# Side-chain recognition between a minibinder and a GAF domain-containing protein

The target, a GAF domain-containing protein from Bacillaceae (possibly a single domain of it): MSIETDVASLGAIAKVIRNRDLNQTFTEVARTLQEKVPYIDWVGIYLNQGNATELVAASDQANQLEWEANAELRIPIEDPAQQQELGKIVVKSREPLCFDVTDVSTLKILADELSQRLSLH

The starting minibinder, 90 residues long: SLRRKAKRLIALADELLAMMDEYVKLRNAGDPKAEKALAEIRKKLDDMKKLIAEVNVLIAKGEEPFSYDEDQLVMWAKLLYEIFGRRASR

Backbone model:
Amino acid sequence: MSIETDVASLGAIAKVIRNRDLNQTFTEVARTLQEKVPYIDWVGIYLNQGNATELVAASDQANQLEWEANAELRIPIEDPAQQQELGKIVVKSREPLCFDVTDVSTLKILADELSQRLSLH
Amino acid sequence: SLRRKAKRLIALADELLAMMDEYVKLRNAGDPKAEKALAEIRKKLDDMKKLIAEVNVLIAKGEEPFSYDEDQLVMWAKLLYEIFGRRASR
Repeated sequence: MSIETDVASLGAIAKVIRNRDLNQTFTEVARTLQEKVPYIDWVGIYLNQGNATELVAASDQANQLEWEANAELRIPIEDPAQQQELGKIVVKSREPLCFDVTDVSTLKILADELSQRLSLH
Repeated sequence: SLRRKAKRLIALADELLAMMDEYVKLRNAGDPKAEKALAEIRKKLDDMKKLIAEVNVLIAKGEEPFSYDEDQLVMWAKLLYEIFGRRASR
């Protein structure tokens, strides 16, 4: 079930609040999710830069799961004040059908915290 | 005393997070200690509930303003209580 995602996401949110270094924050979020949730094999955080999307942090820099992933979530990082997407959290797994609605809702809470942090920047 | 209670609430949330992480490891390993760990988590949730109520009363009275970071961590602790409360009640 997604209790592991709850633990990992709540831990990551605390790190987002406490860490002043934005790049370190993204890296620690990605690593925390991958390390704490057994069915998460790769996490990447993308930010939109004009018309391009940039991978700014990943749990593994090699991105070797791109072709091997059997399940994927793409969670938008949204700025509701400007009604725009700032980026996304991408979560990949070799285990098919492993993600549920609880995983999505918990990861969205984390994405909203990242959006709030980006707005302060 | 709002600031002291807020710091205690944040500390309880950090402790509960660590306790939940340990509980998940014990449960996944089939370790019978998982039941005791869950019971301790339930007790900690009761402590958090009472402290959240006390903090809310003091905030409503207009006691000492939080710094931005403290306010964010108090909100985080309340969120953690709500999420883990649902898990522990099942």

The site is largely helical. Target residues I3, V7, L10, I13, A14 and I17 form a nonpolar strip, bordered by charged groups that include E4, D6, R18, R20, K36 and E113. The binder lays helices 1 and 3 along this surface.

All structures and outcomes here are computed, and none is measured in a laboratory. Each trial makes one or more swaps in the incumbent, the best design so far, and is judged against it.

## 1. L73F

With L73F, the modelled complex seems far more loosely bound. Binder L73, on helix 3, rests against target I17 and R18. The phenylalanine variant cannot be placed reliably on the target, so its contacts are unknown. A rigid ring may fit poorly in a space that suits leucine. The starting design remains the incumbent.

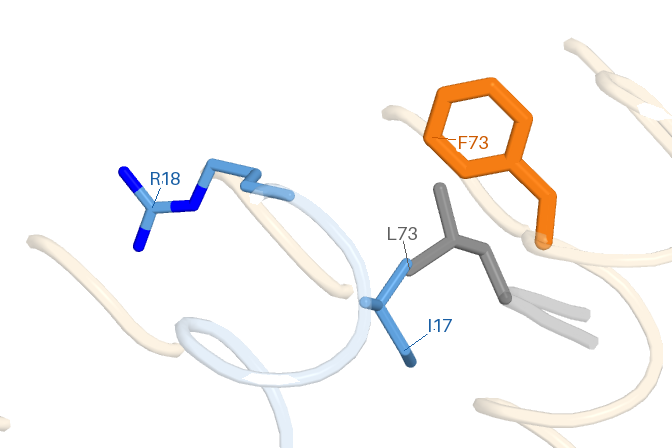
L73F beside target I17 and R18, with the old side chain in gray, the new one in orange and target residues in blue. The close-ups each come from a single predicted structure, whose polar contacts are dashed; some don't hold up in repeat predictions, and the text doesn't count them.

## 2. R87H

Introducing R87H into the binder raises its predicted affinity for the target. Near the end of binder helix 3, R87 hydrogen-bonds to target S2, touches I3 and forms a salt bridge with D6. Histidine keeps the I3 contact and hydrogen-bonds to D6, while binder F84 loses touch with that aspartate. The contacts do not readily explain the gain, though a shorter side chain may cost less to hold in place. R87H is carried forward.

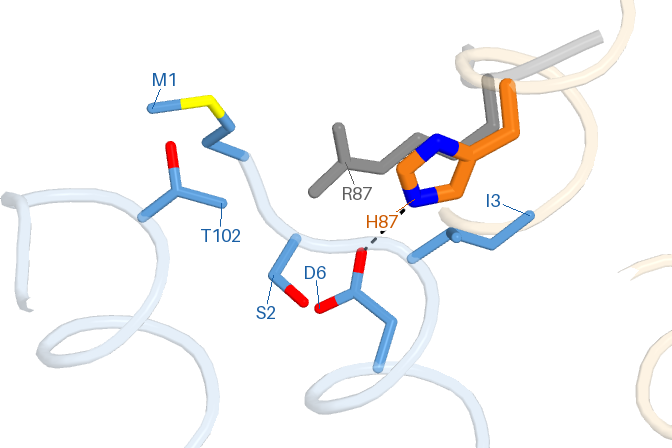
R87H with target S2, I3 and D6 among the surrounding residues.

## 3. P65F + D69M

With P65F + D69M, the binder is expected to bind much less avidly. Binder P65 lies in a loop and has no lasting contact with the target, while D69 on helix 3 pairs with target R20. The variant yields no trustworthy bound structure. Losing proline could loosen the approach to helix 3, and methionine cannot form the salt bridge, but the two effects cannot be separated. Neither swap is kept.

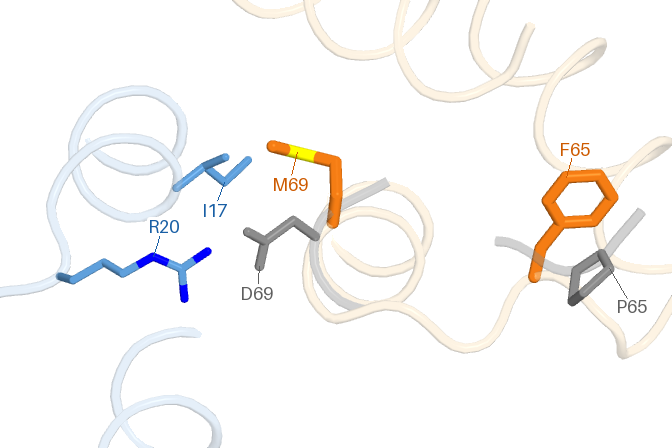
P65F + D69M, shown with target I17 and R20.

## 4. L17Q + L80V

For L17Q + L80V, the prediction is enhanced binding. On binder helix 1, L17 lies against target V7, L10 and G11. Glutamine stays against G11 and hydrogen-bonds to the backbone of V7 and G11. Glycine leaves the main chain accessible, which may make an amide welcome on this otherwise nonpolar surface.

On binder helix 3, the smaller V80 preserves the contact with target L10, and binder Q72 gains a hydrogen bond to target E113. Neither swap can take the credit alone, and both enter the incumbent.

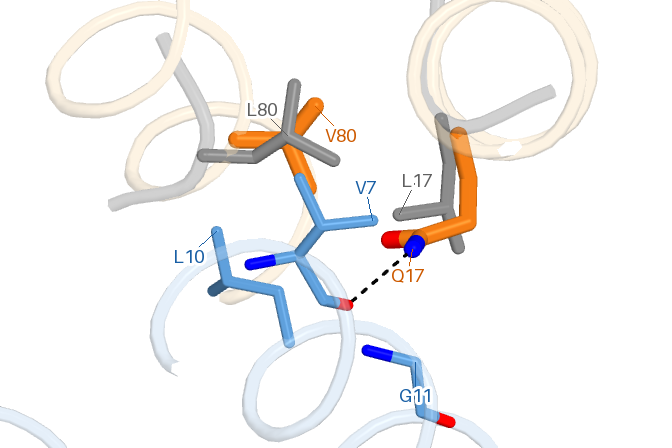
L17Q + L80V alongside target V7, L10 and G11.

## 5. D21P + V24T

Predicted binding deteriorates after D21P + V24T. Both positions lie on binder helix 1. Proline trades the salt bridge between binder D21 and target K36 for contact with target V7, while threonine keeps valine's contact with target I3 and adds E4. Binder Q17 also loses its hydrogen bond to target G11, although new contacts appear elsewhere. Proline lacks a backbone NH and may distort the helix, but threonine could share the blame. The incumbent stands.

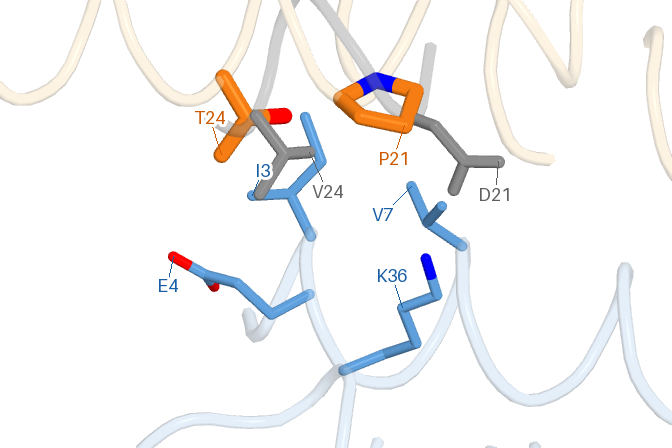
D21P + V24T with target I3, E4, V7 and K36.

## 6. Q72R

With Q72R, the computed complex seems more tightly bound. Q72, on binder helix 3, leans on target I17 and hydrogen-bonds to target E113 and Q116. Arginine retains the I17 contact and replaces those bonds with a salt bridge to E113. It probably suits this boundary because its hydrocarbon stem can cover the isoleucine while its positive tip reaches the glutamate. Q72R joins the incumbent.

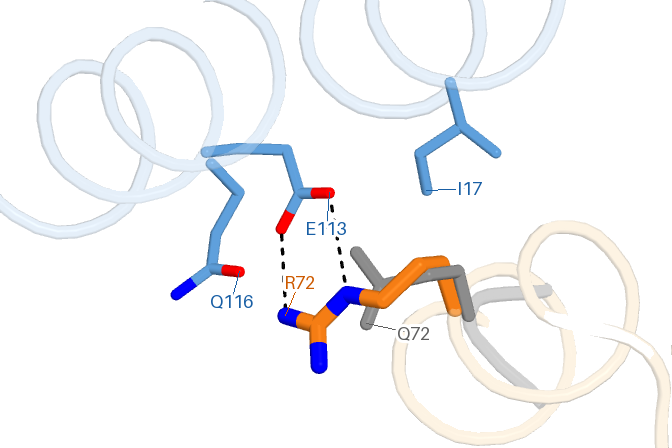
Q72R next to target I17, E113 and Q116.

## 7. N28F

Introducing N28F leaves predicted affinity about where it is. N28, on binder helix 1, hydrogen-bonds to target E4. Phenylalanine instead meets P38 in a target loop, and binder V24 gains contact with target V7. The polar and nonpolar interactions may be of similar worth, or this peripheral position may contribute little either way. The incumbent keeps N28.

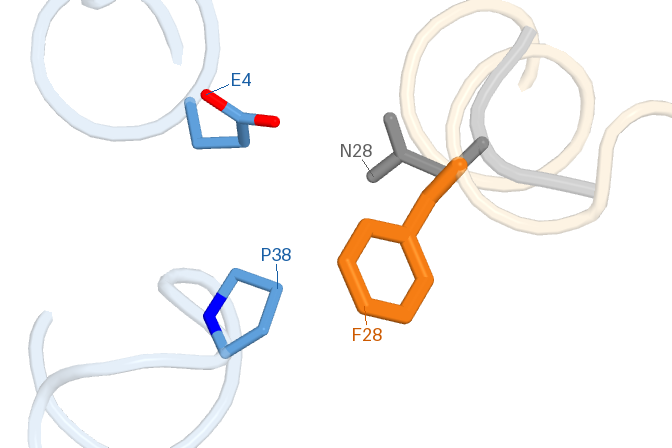
N28F with target E4 and P38.

## 8. D21E

With D21E, the binder is expected to bind much as before. The longer acid on helix 1 preserves the salt bridge to target K36 and also touches target V7, while binder R27 gains a salt bridge to target E4. Binder Q17 loses its hydrogen bond to target G11, and binder D69 its pairing with target R20. These changes appear either to cancel or to matter little, and D21 stays.

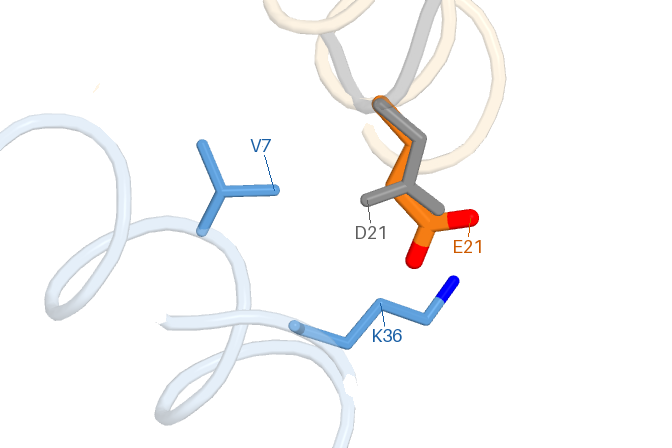
D21E beside target V7 and K36.

## 9. R72V

Computed binding deteriorates sharply after R72V. Valine on binder helix 3 still touches target I17 but cannot pair with target E113. Elsewhere, binder K25 comes close to target K36, a like charge. The links from binder Q17 to the target G11 backbone and from binder D69 to target R20 also lapse, but they do so in trial 8 without a net penalty. The missing E113 salt bridge is therefore the likelier cause, perhaps compounded by valine's low helix propensity. R72 is retained.

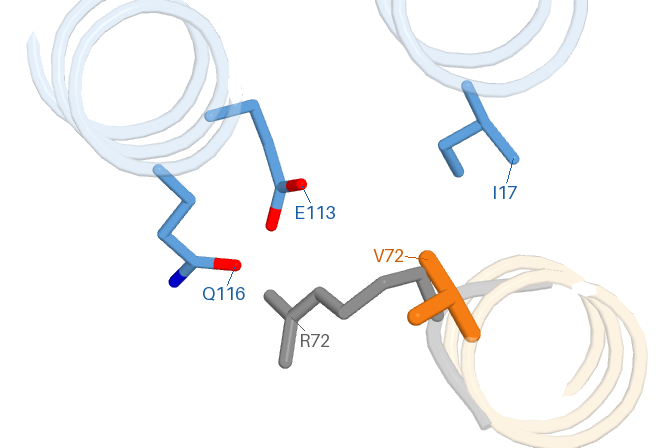
R72V with target I17, E113 and Q116.

## 10. I10E + I83M

With I10E + I83M, the modelled complex seems more loosely bound. Binder I10, on helix 1, only grazes target R18, whereas glutamate forms a salt bridge with it. On helix 3, methionine keeps the contacts of binder I83 with target D6 and L10 and extends to target T106. Binder Q17 loses its hydrogen bond to target G11, but the changes are mostly additions and do not explain the decline. Neither swap can be singled out, and neither is kept.

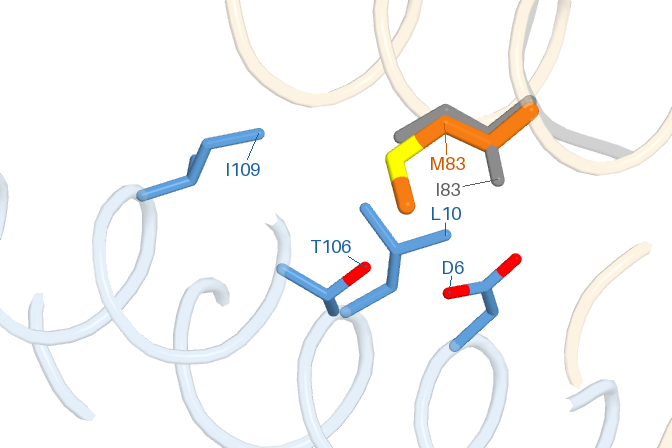
The I83M swap among target D6, L10, T106 and I109.

## 11. V80F

Introducing V80F lowers the binder's predicted affinity. Valine and phenylalanine both meet target L10 from helix 3. With the ring present, binder L79 also reaches that leucine, but binder H87 loses contact with target I3. The extra bulk may shift how the end of the helix sits on the target. V80 stays in the incumbent.

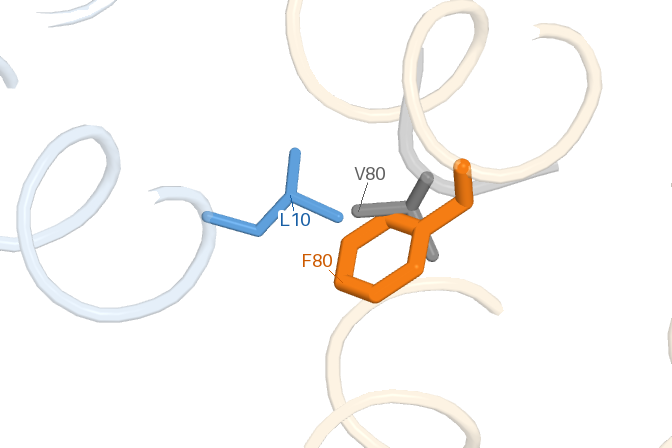
V80F opposite target L10.

## 12. Y68M + R72L

With Y68M + R72L, the binder is predicted to hold the target far less avidly. On binder helix 3, Y68 rests on target L120, while methionine finds no stable partner. Leucine at binder position 72 preserves contact with target I17 but gives up the salt bridge to E113. This echoes R72V and suggests that nonpolar contact alone serves the position poorly, although losing the tyrosine may contribute too. The incumbent is unchanged.

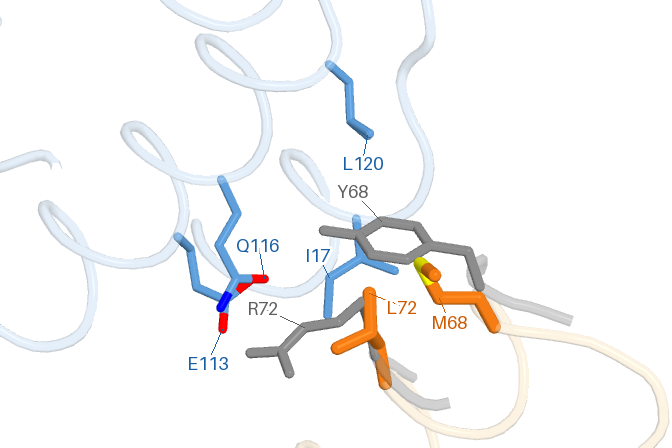
Y68M + R72L with target I17, E113, Q116 and L120.

## 13. V80A

For V80A, the prediction is little change in binding. Alanine only brushes target L10, which valine contacts more fully. Along binder helix 3, L79 gains contact with that leucine as I83 loses it. Taken with the earlier leucine and phenylalanine variants, this suggests that position 80 tolerates a small side chain more readily than a very bulky one. The incumbent keeps valine.

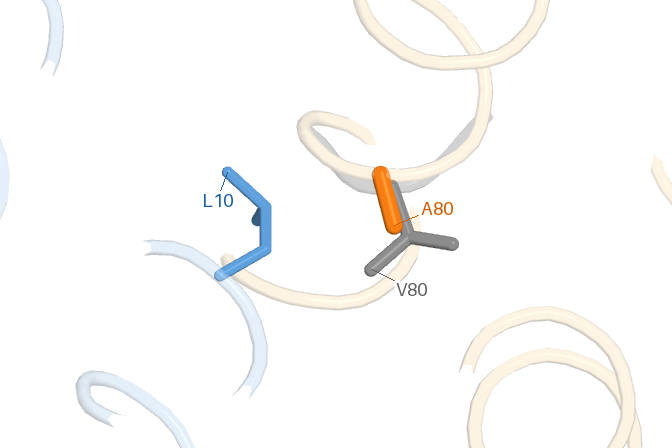
V80A beside target L10.

## 14. I10E + L73N

Modelled binding deteriorates greatly after I10E + L73N. In the incumbent, binder I10 skims target R18, and binder L73 lies against target I17 and R18. The variant's placement is too uncertain for its contacts to be read. Because I10E is compatible with a defined complex in trial 10, suspicion falls on L73N, although the swap is not tested alone. Asparagine may be too short and polar for a spot where phenylalanine seems too bulky. Both swaps are dropped.

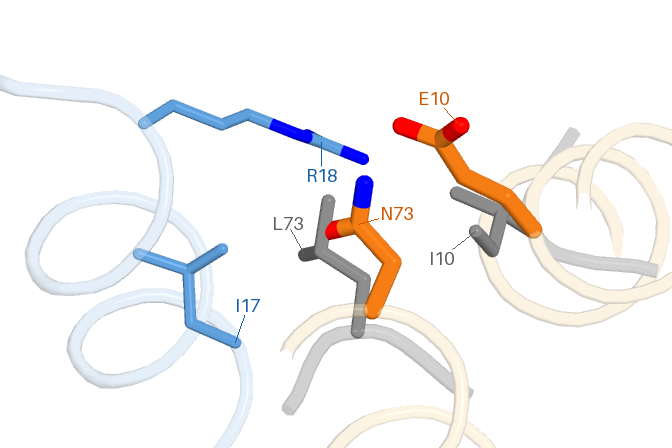
I10E + L73N with target I17 and R18.

## 15. V57A

With V57A, the predicted complex seems about as tightly bound. Position 57 lies on binder helix 2, and neither side chain makes persistent contact with the target. Binder R27 gains a salt bridge to target E4, with no evident benefit. A modest trim away from the interface appears to be tolerated, and the incumbent keeps V57.

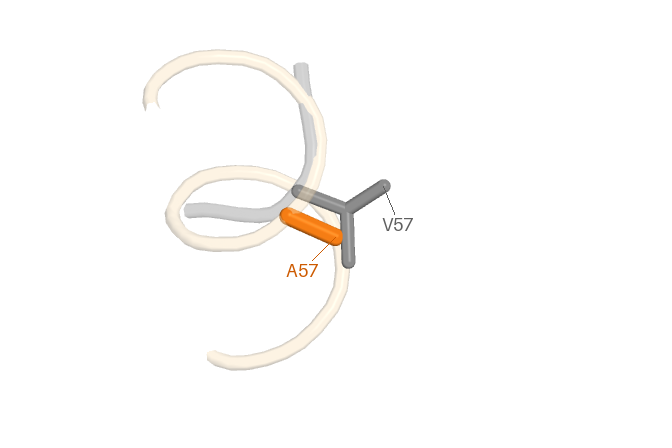
V57A, with no target residue near enough to be drawn.

## 16. W76F

Introducing W76F lowers the computed affinity. W76, on binder helix 3, covers target I13 and A14 and hydrogen-bonds to the backbone of target L10. Phenylalanine touches target L10, I13, A14 and I17, but has no ring NH to donate. Its wider spread of nonpolar contacts apparently fails to replace the indole's hydrogen bond and shape. W76 is retained.

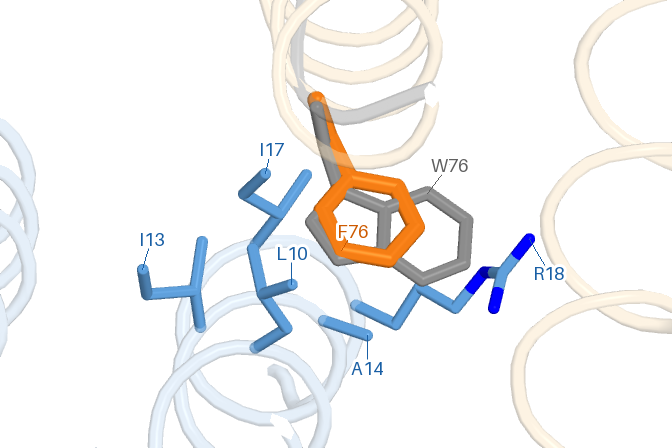
W76F among target L10, I13, A14, I17 and R18.

## The resulting design

The best design of the series carries L17Q + Q72R + L80V + R87H. It ranks far above the start in predicted binding, and its interface is modelled with confidence.

Its sequence: SLRRKAKRLIALADELQAMMDEYVKLRNAGDPKAEKALAEIRKKLDDMKKLIAEVNVLIAKGEEPFSYDEDRLVMWAKLVYEIFGRHASR

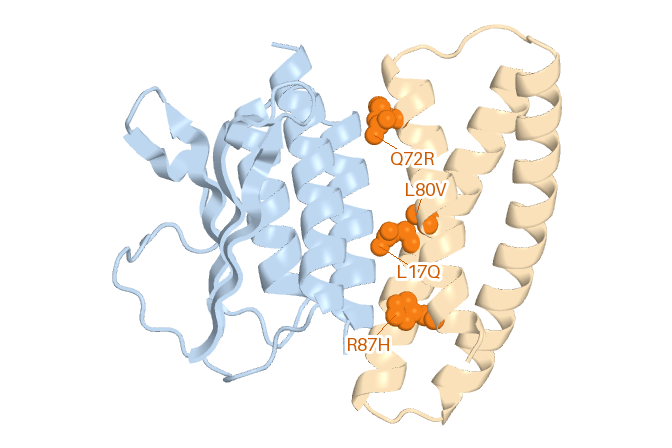
The whole final complex, with the target in pale blue, the binder in pale orange and the side chains that differ from the start as orange spheres.

## What this target wants from a binder

The predictions favor a well-fitted nonpolar core with polar groups at specific points. On binder helix 3, the clearest preferences are arginine at 72, spanning target I17 and E113; leucine at 73, against target I17 and R18; and tryptophan at 76, bonded to the target backbone. Valine or alanine suits binder position 80 opposite target L10, and histidine is preferred to arginine at 87 beside target I3 and D6.

On binder helix 1, the favored design places glutamine at 17 by target G11, though its benefit is seen only together with L80V. Either acid serves at binder position 21 opposite target K36, and position 28 accepts asparagine or phenylalanine.

The predictions argue against phenylalanine at binder positions 73, 76 and 80, and against a purely nonpolar side chain at 72. Paired swaps give less certain warnings against proline within helix 1, asparagine at 73, and replacing binder P65, Y68, D69 or I83. Added contacts alone are a poor guide, since several variants gain them while their predicted binding weakens.